# Antibody Fv variants against a lasso peptide biosynthesis chaperone

The target is a lasso peptide biosynthesis PqqD family chaperone from Actinomycetes.

Target sequence: MSVSLAAHVTVVDTDGDAMVLLDERTGKYRQLNPTGALVLRLLLRGATAEDAAAALAERYPQAGAGAGEDVARLLGALRQAGLLRH

Starting Fv, with its heavy chain (HC) and light chain (LC) each numbered sequentially: VH: EVQLVESGGDLVKPGGSLKLSCAASGFTFSKYEMSWVRQTPDKRLEWVATINQGGDVKYYPDTVKGRFTISRDNAKNTLYLQMSSLKSEDTAMYYCTRDRIPSRDYETKETYWGQGTSVTVSS VL: NIMMTQSPSSLAVSAGEKVTMNCKSSQSLLFSKYKTNFLAWYQQKPGQSPKLLIYWDSKRASGVPDRFTGSGSGTDFTLTISSVQTEDLAVYYCHQDYFIPPWTFGGGTKLEIK

Co-folded model of the target and the binder:
């Protein structure tokens, strides 16, 4: 099950570790902090949720055992905002 | 057989623009991330841009951000690099690359490179 | 940004000799889950484009002879050629594609045959 951005969403600016998503239908921006950006970049490149969580824990050790929940929460928030394709 | 053939390299003046193309064959183009990598005259390699399979996610280093745009046409199996505001530092051989498939199987990671197209930025 | 430093910048050996060259990253390239590093080695022969030799620090790409061995961990990586052949004349680059960009190359090690 792969993750992709909705057709009306593009990555506009990836300055540093952060990521900015533009919703082209509304003209609104959503910024992702470095941890969210890491997870989403990996998922968009075809990583599994499990591997994205492992990468999060590797890069940000404080996420630890909660990394899986953090990935799931990010995906849920992005889907609720209409930013991901089904 | 995977083939990547770059074209469009030229001599241009500083501040000029140039669009590079890469014709791909021998694989299902739309299934792969694609990149541009350049080799400067001192033989250093520098990653320049990456575009995901669908063309909706693009990455650039700070050295070219805002000046270069990567794009792809999956119907034509072609990768592009639009370069603007060119500087002498952009003088290089530009290679088109097929990146690994970022899938559940991280162990299958062979890359392929084209022959390159030469860009010279000089007064 | 992850800086990649290669050493030596050049070396010359006789055919049949063992060669070792080094690559150091400014931060860890390890993916602990798989016990592998996001480190690749490329070979560029004169007049040619770079060719993948080694990925995930130690896996040989298709068709690469077994005299080429990659090893290392974390931040320190080694490419070894156990018995150098004349066709191994090239510049060798290490490359990292860790989780987030920018993805960077080392400055290269030029191998010459005496």

All structures and binding outcomes here come from prediction, and none has been measured.

## LC CDR3 and HC CDR2 against the target's helices

Following LC Tyr98Val, predicted affinity decreases relative to the starting design. The CDR3 tyrosine only grazes the target's helical residues Glu58 and Arg59, yet with valine the complex cannot be modelled reliably. Such light contact does not explain the loss, though the ring may help shape its own loop. LC Tyr98 stays.

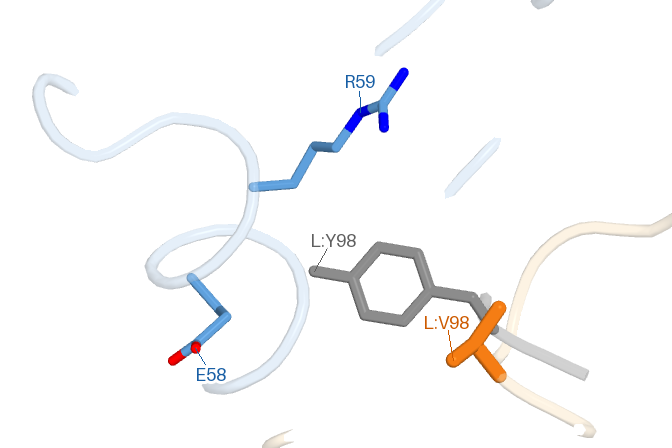
LC Tyr98Val beside target Glu58 and Arg59, with the old side chain in gray, the new one in orange and the target's residues in blue. In every panel, a dashed line is a polar contact in that particular model; the text goes by what most predictions agree on, which may be fewer bonds.

The pair LC Ile100Leu and LC Trp103Phe is flagged for a large predicted gain in affinity. In CDR3, isoleucine meets only target Leu38, whereas leucine also reaches Arg41 and Leu42 on the same helix. Phenylalanine lies against target Arg45, as tryptophan does. Hydrogen bonds appear from HC Asn52 to the target's Leu44 backbone and from the LC Phe99 backbone to target Arg45, while LC Phe31 trades target Ala55 for Asp51. Leucine's different branching and the smaller ring may let the loop settle closer, but neither replacement can be credited alone. Both enter the best design so far.

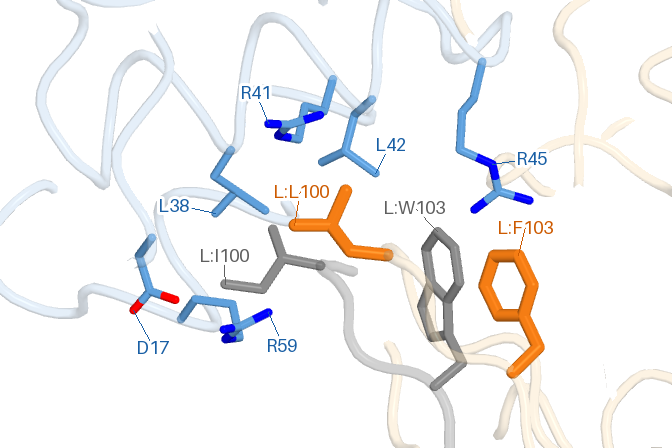
LC Ile100Leu and LC Trp103Phe with target Leu38, Arg41, Leu42 and Arg45.

Once HC Val57Leu is introduced, the binder is predicted to hold the target more tightly. Valine at this CDR2 position touches only target Leu44. Leucine keeps that contact and extends to the target's helical Arg41 and to Val11 on a strand. The longer nonpolar side chain probably covers this patch more fully, outweighing a lost salt bridge between HC Lys65 and target Asp13. The replacement is carried forward.

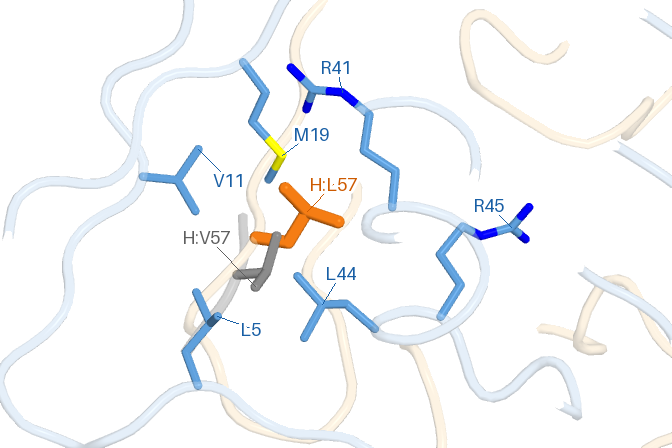
HC Val57Leu with target Val11, Arg41, Leu44 and their neighbours.

With LC Phe99Asn in place, modelled engagement of the target is far worse than for the best design so far. The CDR3 phenylalanine rests against target Leu42, Ala55 and Arg59, and its backbone hydrogen-bonds to target Arg45. With asparagine, no dependable binding arrangement emerges. A small polar amide is likely a poor cover for this largely nonpolar surface, and LC Phe99 is kept.

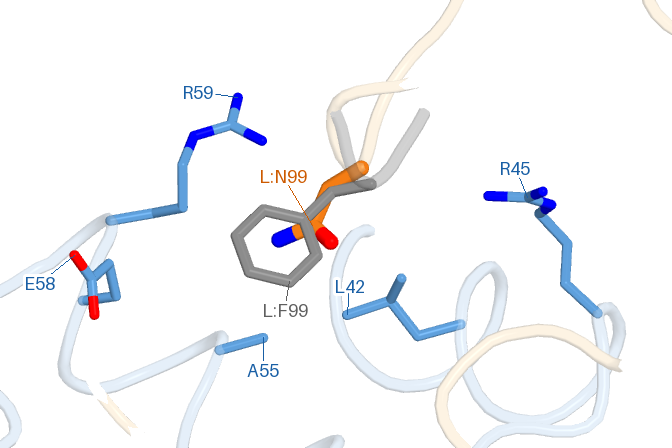
LC Phe99Asn laid onto the earlier design's pose, near target Leu42, Arg45, Ala55 and Arg59.

## LC CDR1 and the acidic helix face

After LC Lys33Asp, computed affinity falls sharply from that of the best design so far. This CDR1 lysine forms a salt bridge with target Asp51 and leans on target Ala54. The aspartate variant cannot be placed with confidence, so its contacts are unknown. Reversing the charge presumably swaps attraction for repulsion near target Glu50 and Asp51. The variant is dropped.

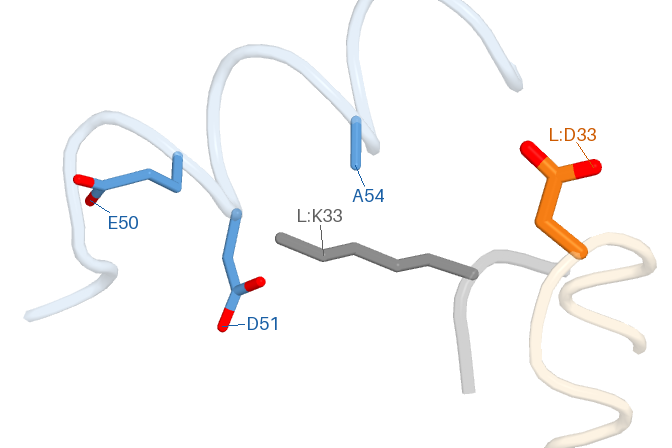
LC Lys33Asp overlaid on the earlier design's pose, with target Glu50, Asp51 and Ala54.

The flag on LC Ser32Arg with LC Lys33Tyr is a predicted loss of affinity. Serine hydrogen-bonds to target Glu58 through both backbone and side chain. Arginine keeps the backbone bond and lies along the glutamate in a salt bridge. Tyrosine still touches target Ala54 but exchanges the salt bridge to Asp51 for a hydrogen bond to Glu50. LC Phe31 and HC Ser103 also lose packing against target Asp51, so a weaker hold on that residue may outweigh the new charge pair. Neither replacement is retained.

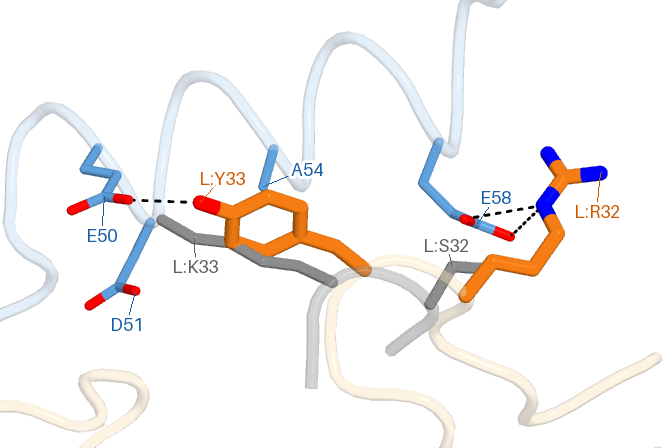
LC Ser32Arg and LC Lys33Tyr with target Glu50, Asp51, Ala54 and Glu58.

Once HC Gly55Glu and LC Phe31Tyr are made, the binder is expected to bind much more loosely. HC position 55, in CDR2, has no persistent target contact in either form. At LC position 31, the ring stays on target Ala54, but its packing against Asp51 becomes a hydrogen bond. HC Ser103 loses its hydrogen bonds to target Thr48 and Asp51, and LC Tyr34 loses its packing against that aspartate. The added hydroxyl may disturb this network, although an effect of replacing the flexible glycine cannot be excluded. The pair is set aside.

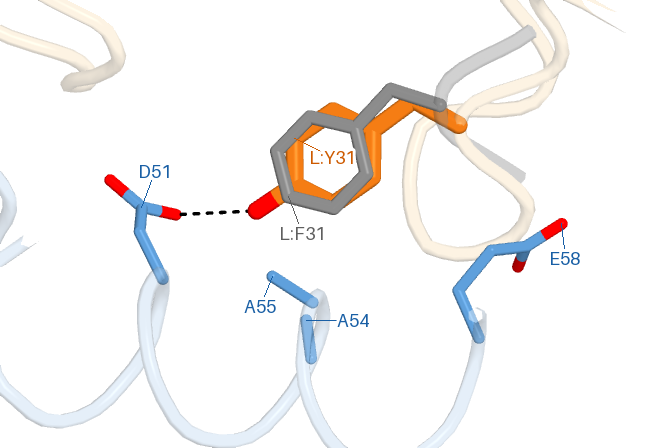
LC Phe31Tyr with target Asp51, Ala54, Ala55 and Glu58.

## HC contacts with the target's arginines

With HC Glu33Asp and HC Tyr59Glu in place, the target is predicted to be engaged about as well as by the best design so far. In CDR1, the shorter aspartate preserves the salt bridge to target Arg45 but no longer nestles against it. In CDR2, glutamate replaces tyrosine's packing against target Arg41 with a salt bridge. Elsewhere, HC Leu57 gains contact with target Arg45, while HC Gln53 loses its hydrogen bond to that residue's backbone. Gains and losses appear to cancel, and the pair is not carried forward.

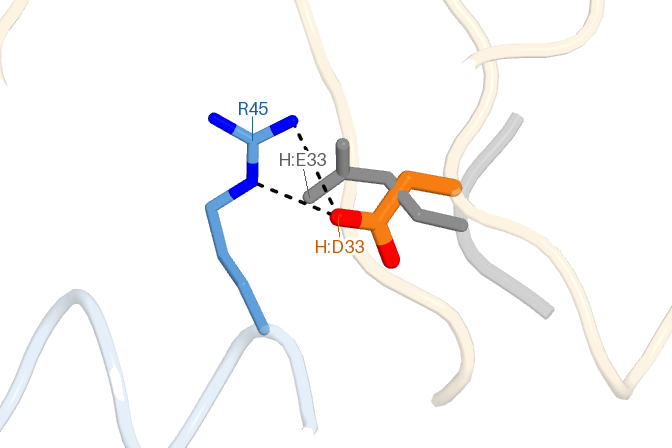
HC Glu33Asp beside target Arg45.

## LC loops along target Asp51 to Arg59

Following LC Ser32Arg and LC Tyr34Phe, predicted affinity drops far below that of the best design so far. Arginine again forms a salt bridge with target Glu58, this time without the backbone hydrogen bond. Phenylalanine remains against target Asp51 but lacks the hydroxyl that lets tyrosine hydrogen-bond to it. LC Phe31 also loses target Asp51. Covering a carboxylate while removing one of its partners is plausibly costly, though the two replacements are not separated here. Both are discarded.

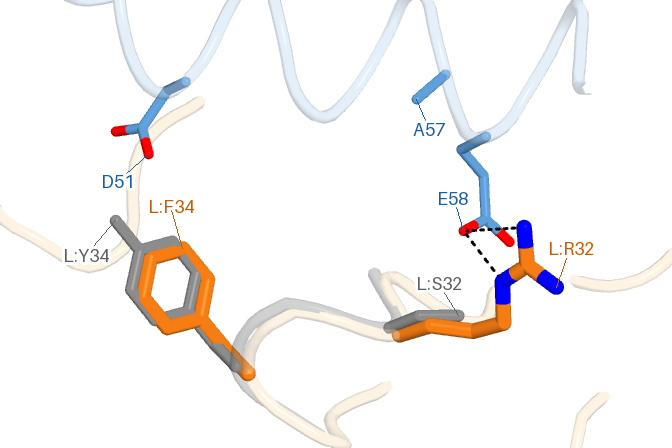
LC Ser32Arg and LC Tyr34Phe with target Asp51, Ala57 and Glu58.

LC Tyr98Leu is flagged for a computed loss of affinity. Tyrosine skims target Glu58 and Arg59, and leucine only the latter. Farther away, HC Ser103 and HC Arg104 lose contacts around target Thr48 and Asp51, although LC Lys33 gains a salt bridge to target Glu50. With valine also unfavourable, the aromatic residue may act indirectly by positioning the neighbouring loops. LC Tyr98 remains.

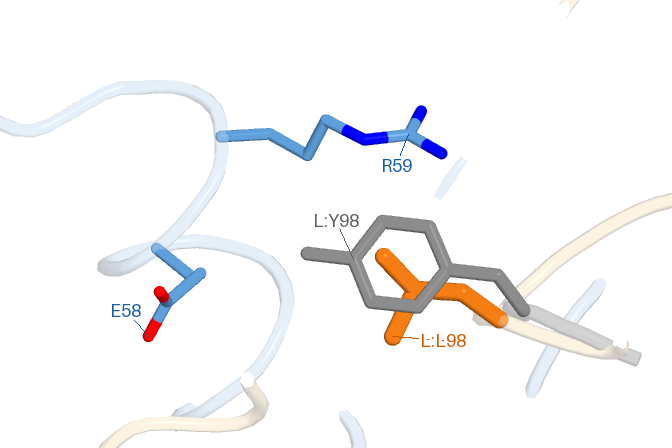
LC Tyr98Leu beside target Glu58 and Arg59.

Once HC Ile101Thr and LC Phe99Leu are introduced, the binder is predicted to bind about as before. In HC CDR3, threonine meets the target's loop residue Gly46 just as isoleucine does. Leucine gives up target Arg59 but keeps Leu42, Ala55 and the backbone hydrogen bond to Arg45. Set against the asparagine variant, this suggests that nonpolar bulk matters more than aromaticity at LC position 99. The best design so far is unchanged.

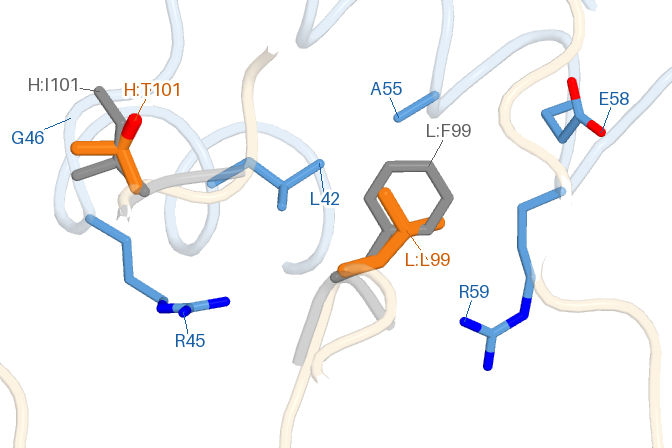
LC Phe99Leu and HC Ile101Thr with target Leu42, Arg45, Gly46, Ala55 and Arg59.

With LC Ser32His in place, predicted engagement is far poorer than for the best design so far. Both of serine's hydrogen bonds to target Glu58 disappear, and histidine instead contacts target Glu50 and Asp51 as the binder settles in a different position. HC Asn52 and HC Gln53 lose their bonds to the target backbone at Leu44 and Arg45. This single replacement suggests that the small serine helps keep the wider interface aligned. It stays in the design.

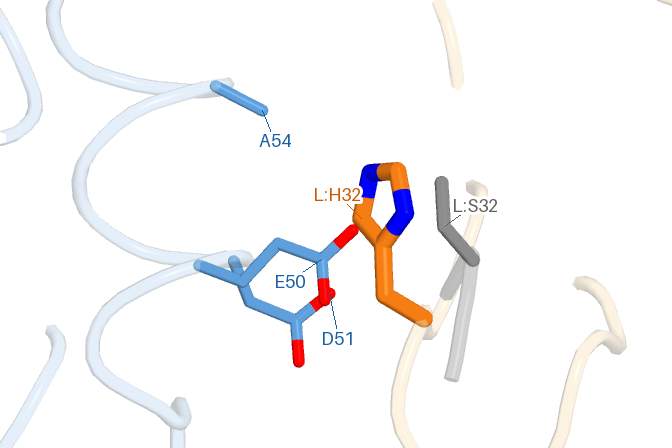
LC Ser32His near target Glu50, Asp51 and Ala54, with the old binder laid onto the new pose.

After LC Ser32Lys and LC Lys33His, modelled affinity decreases relative to the best design so far. The new lysine lies against target Glu58 and retains the backbone hydrogen bond, but serine's side-chain bond is gone. Histidine keeps target Ala54 and bonds to Glu58 through its own backbone, without replacing the salt bridge to Asp51. Moving the positive charge one position along seemingly fails to make up for these specific pairings. Neither replacement is kept.

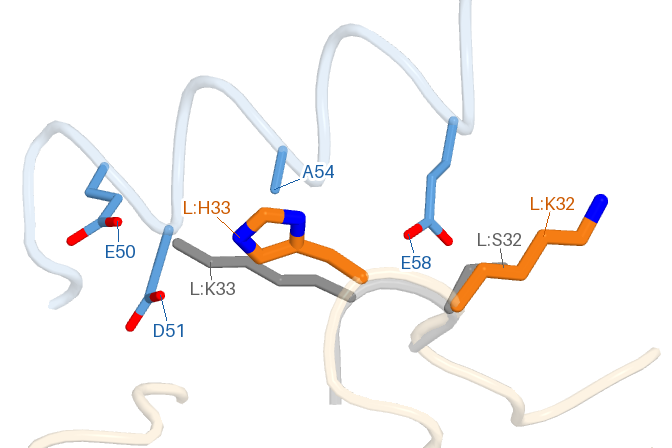
LC Ser32Lys and LC Lys33His with target Glu50, Asp51, Ala54 and Glu58.

## HC CDR2 and the CDR1 loops

The flag on HC Asp56Asn with LC Tyr34Gly is a large predicted loss of affinity. The HC CDR2 aspartate touches target Leu5 and hydrogen-bonds to its backbone, whereas asparagine bonds to the backbone of target Ala6 and Val9. Glycine removes both the ring and the hydroxyl that meet target Asp51. The binder moves, and HC Asn52 and HC Gln53 lose their bonds to the target backbone. Both variants lacking LC Tyr34 fare badly, which points to the tyrosine, but each includes a second change. The pair is dropped.

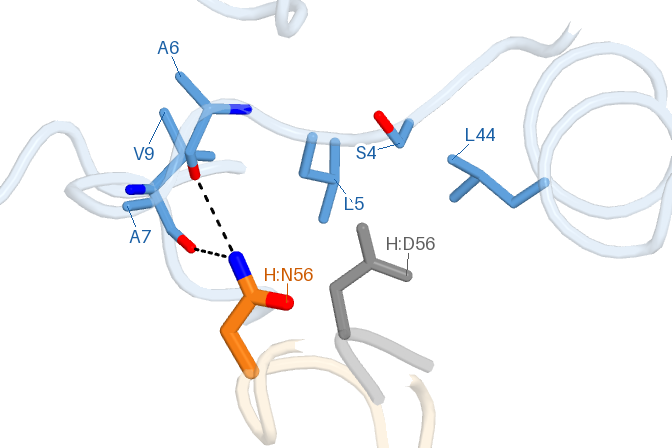
HC Asp56Asn with target Leu5, Ala6, Val9 and nearby residues.

Once HC Glu33Asp and HC Gln53Leu are made, the binder is expected to hold the target about as tightly as before. Aspartate keeps the salt bridge to target Arg45 and, in this variant, the packing too. In CDR2, leucine exchanges glutamine's hydrogen bond to that arginine's backbone for packing against the residue. The HC Arg100 backbone gains a bond to target Arg45, while HC Tyr59 leaves target Arg41. The site seems to accept several arrangements, and the variant is not carried forward.

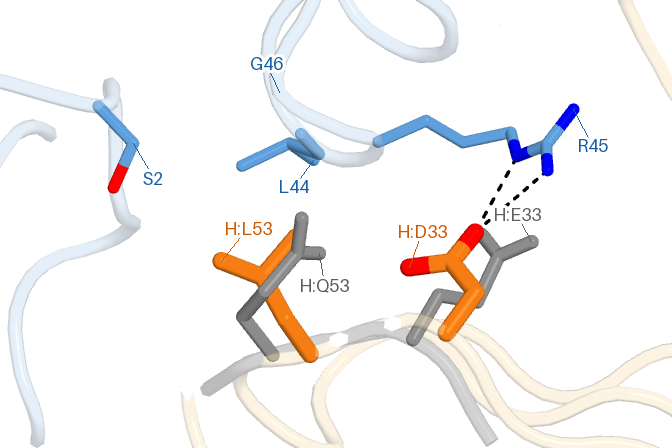
HC Gln53Leu and HC Glu33Asp with target Leu44, Arg45 and Gly46.

## The whole interface

The best design overall carries LC Ile100Leu, LC Trp103Phe and HC Val57Leu. Its interface is modelled with confidence, and its predicted binding is far better than that of the starting design.

Final sequences: VH: EVQLVESGGDLVKPGGSLKLSCAASGFTFSKYEMSWVRQTPDKRLEWVATINQGGDLKYYPDTVKGRFTISRDNAKNTLYLQMSSLKSEDTAMYYCTRDRIPSRDYETKETYWGQGTSVTVSS VL: NIMMTQSPSSLAVSAGEKVTMNCKSSQSLLFSKYKTNFLAWYQQKPGQSPKLLIYWDSKRASGVPDRFTGSGSGTDFTLTISSVQTEDLAVYYCHQDYFLPPFTFGGGTKLEIK

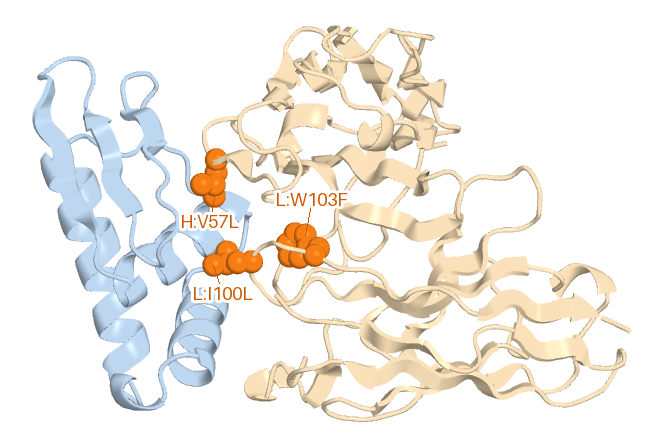
The whole final complex, with the target in pale blue, the binder in pale orange and the side chains that differ from the start as orange spheres.

Along the target helix from Leu38 to Arg45, the predictions favour well-fitted nonpolar side chains: leucine at HC position 57, and leucine at LC position 100 together with phenylalanine at LC position 103. LC position 99 appears to need a sizeable hydrophobic residue over target Leu42 and Ala55, with phenylalanine or leucine serving and asparagine disfavoured. Either acid at HC position 33 can pair with target Arg45, and HC positions 53, 59 and 101 tolerate the paired changes tried.

On the target's acidic face, the predictions favour precise polar partners: LC Ser32 for target Glu58, and LC Lys33 and LC Tyr34 for target Asp51, with LC Phe31 alongside. The evidence for those two rings comes only from paired replacements. The predictions argue against a bulky residue at LC position 32, a lost or reversed charge at LC position 33, and valine or leucine in place of LC Tyr98, however little of the target that tyrosine touches.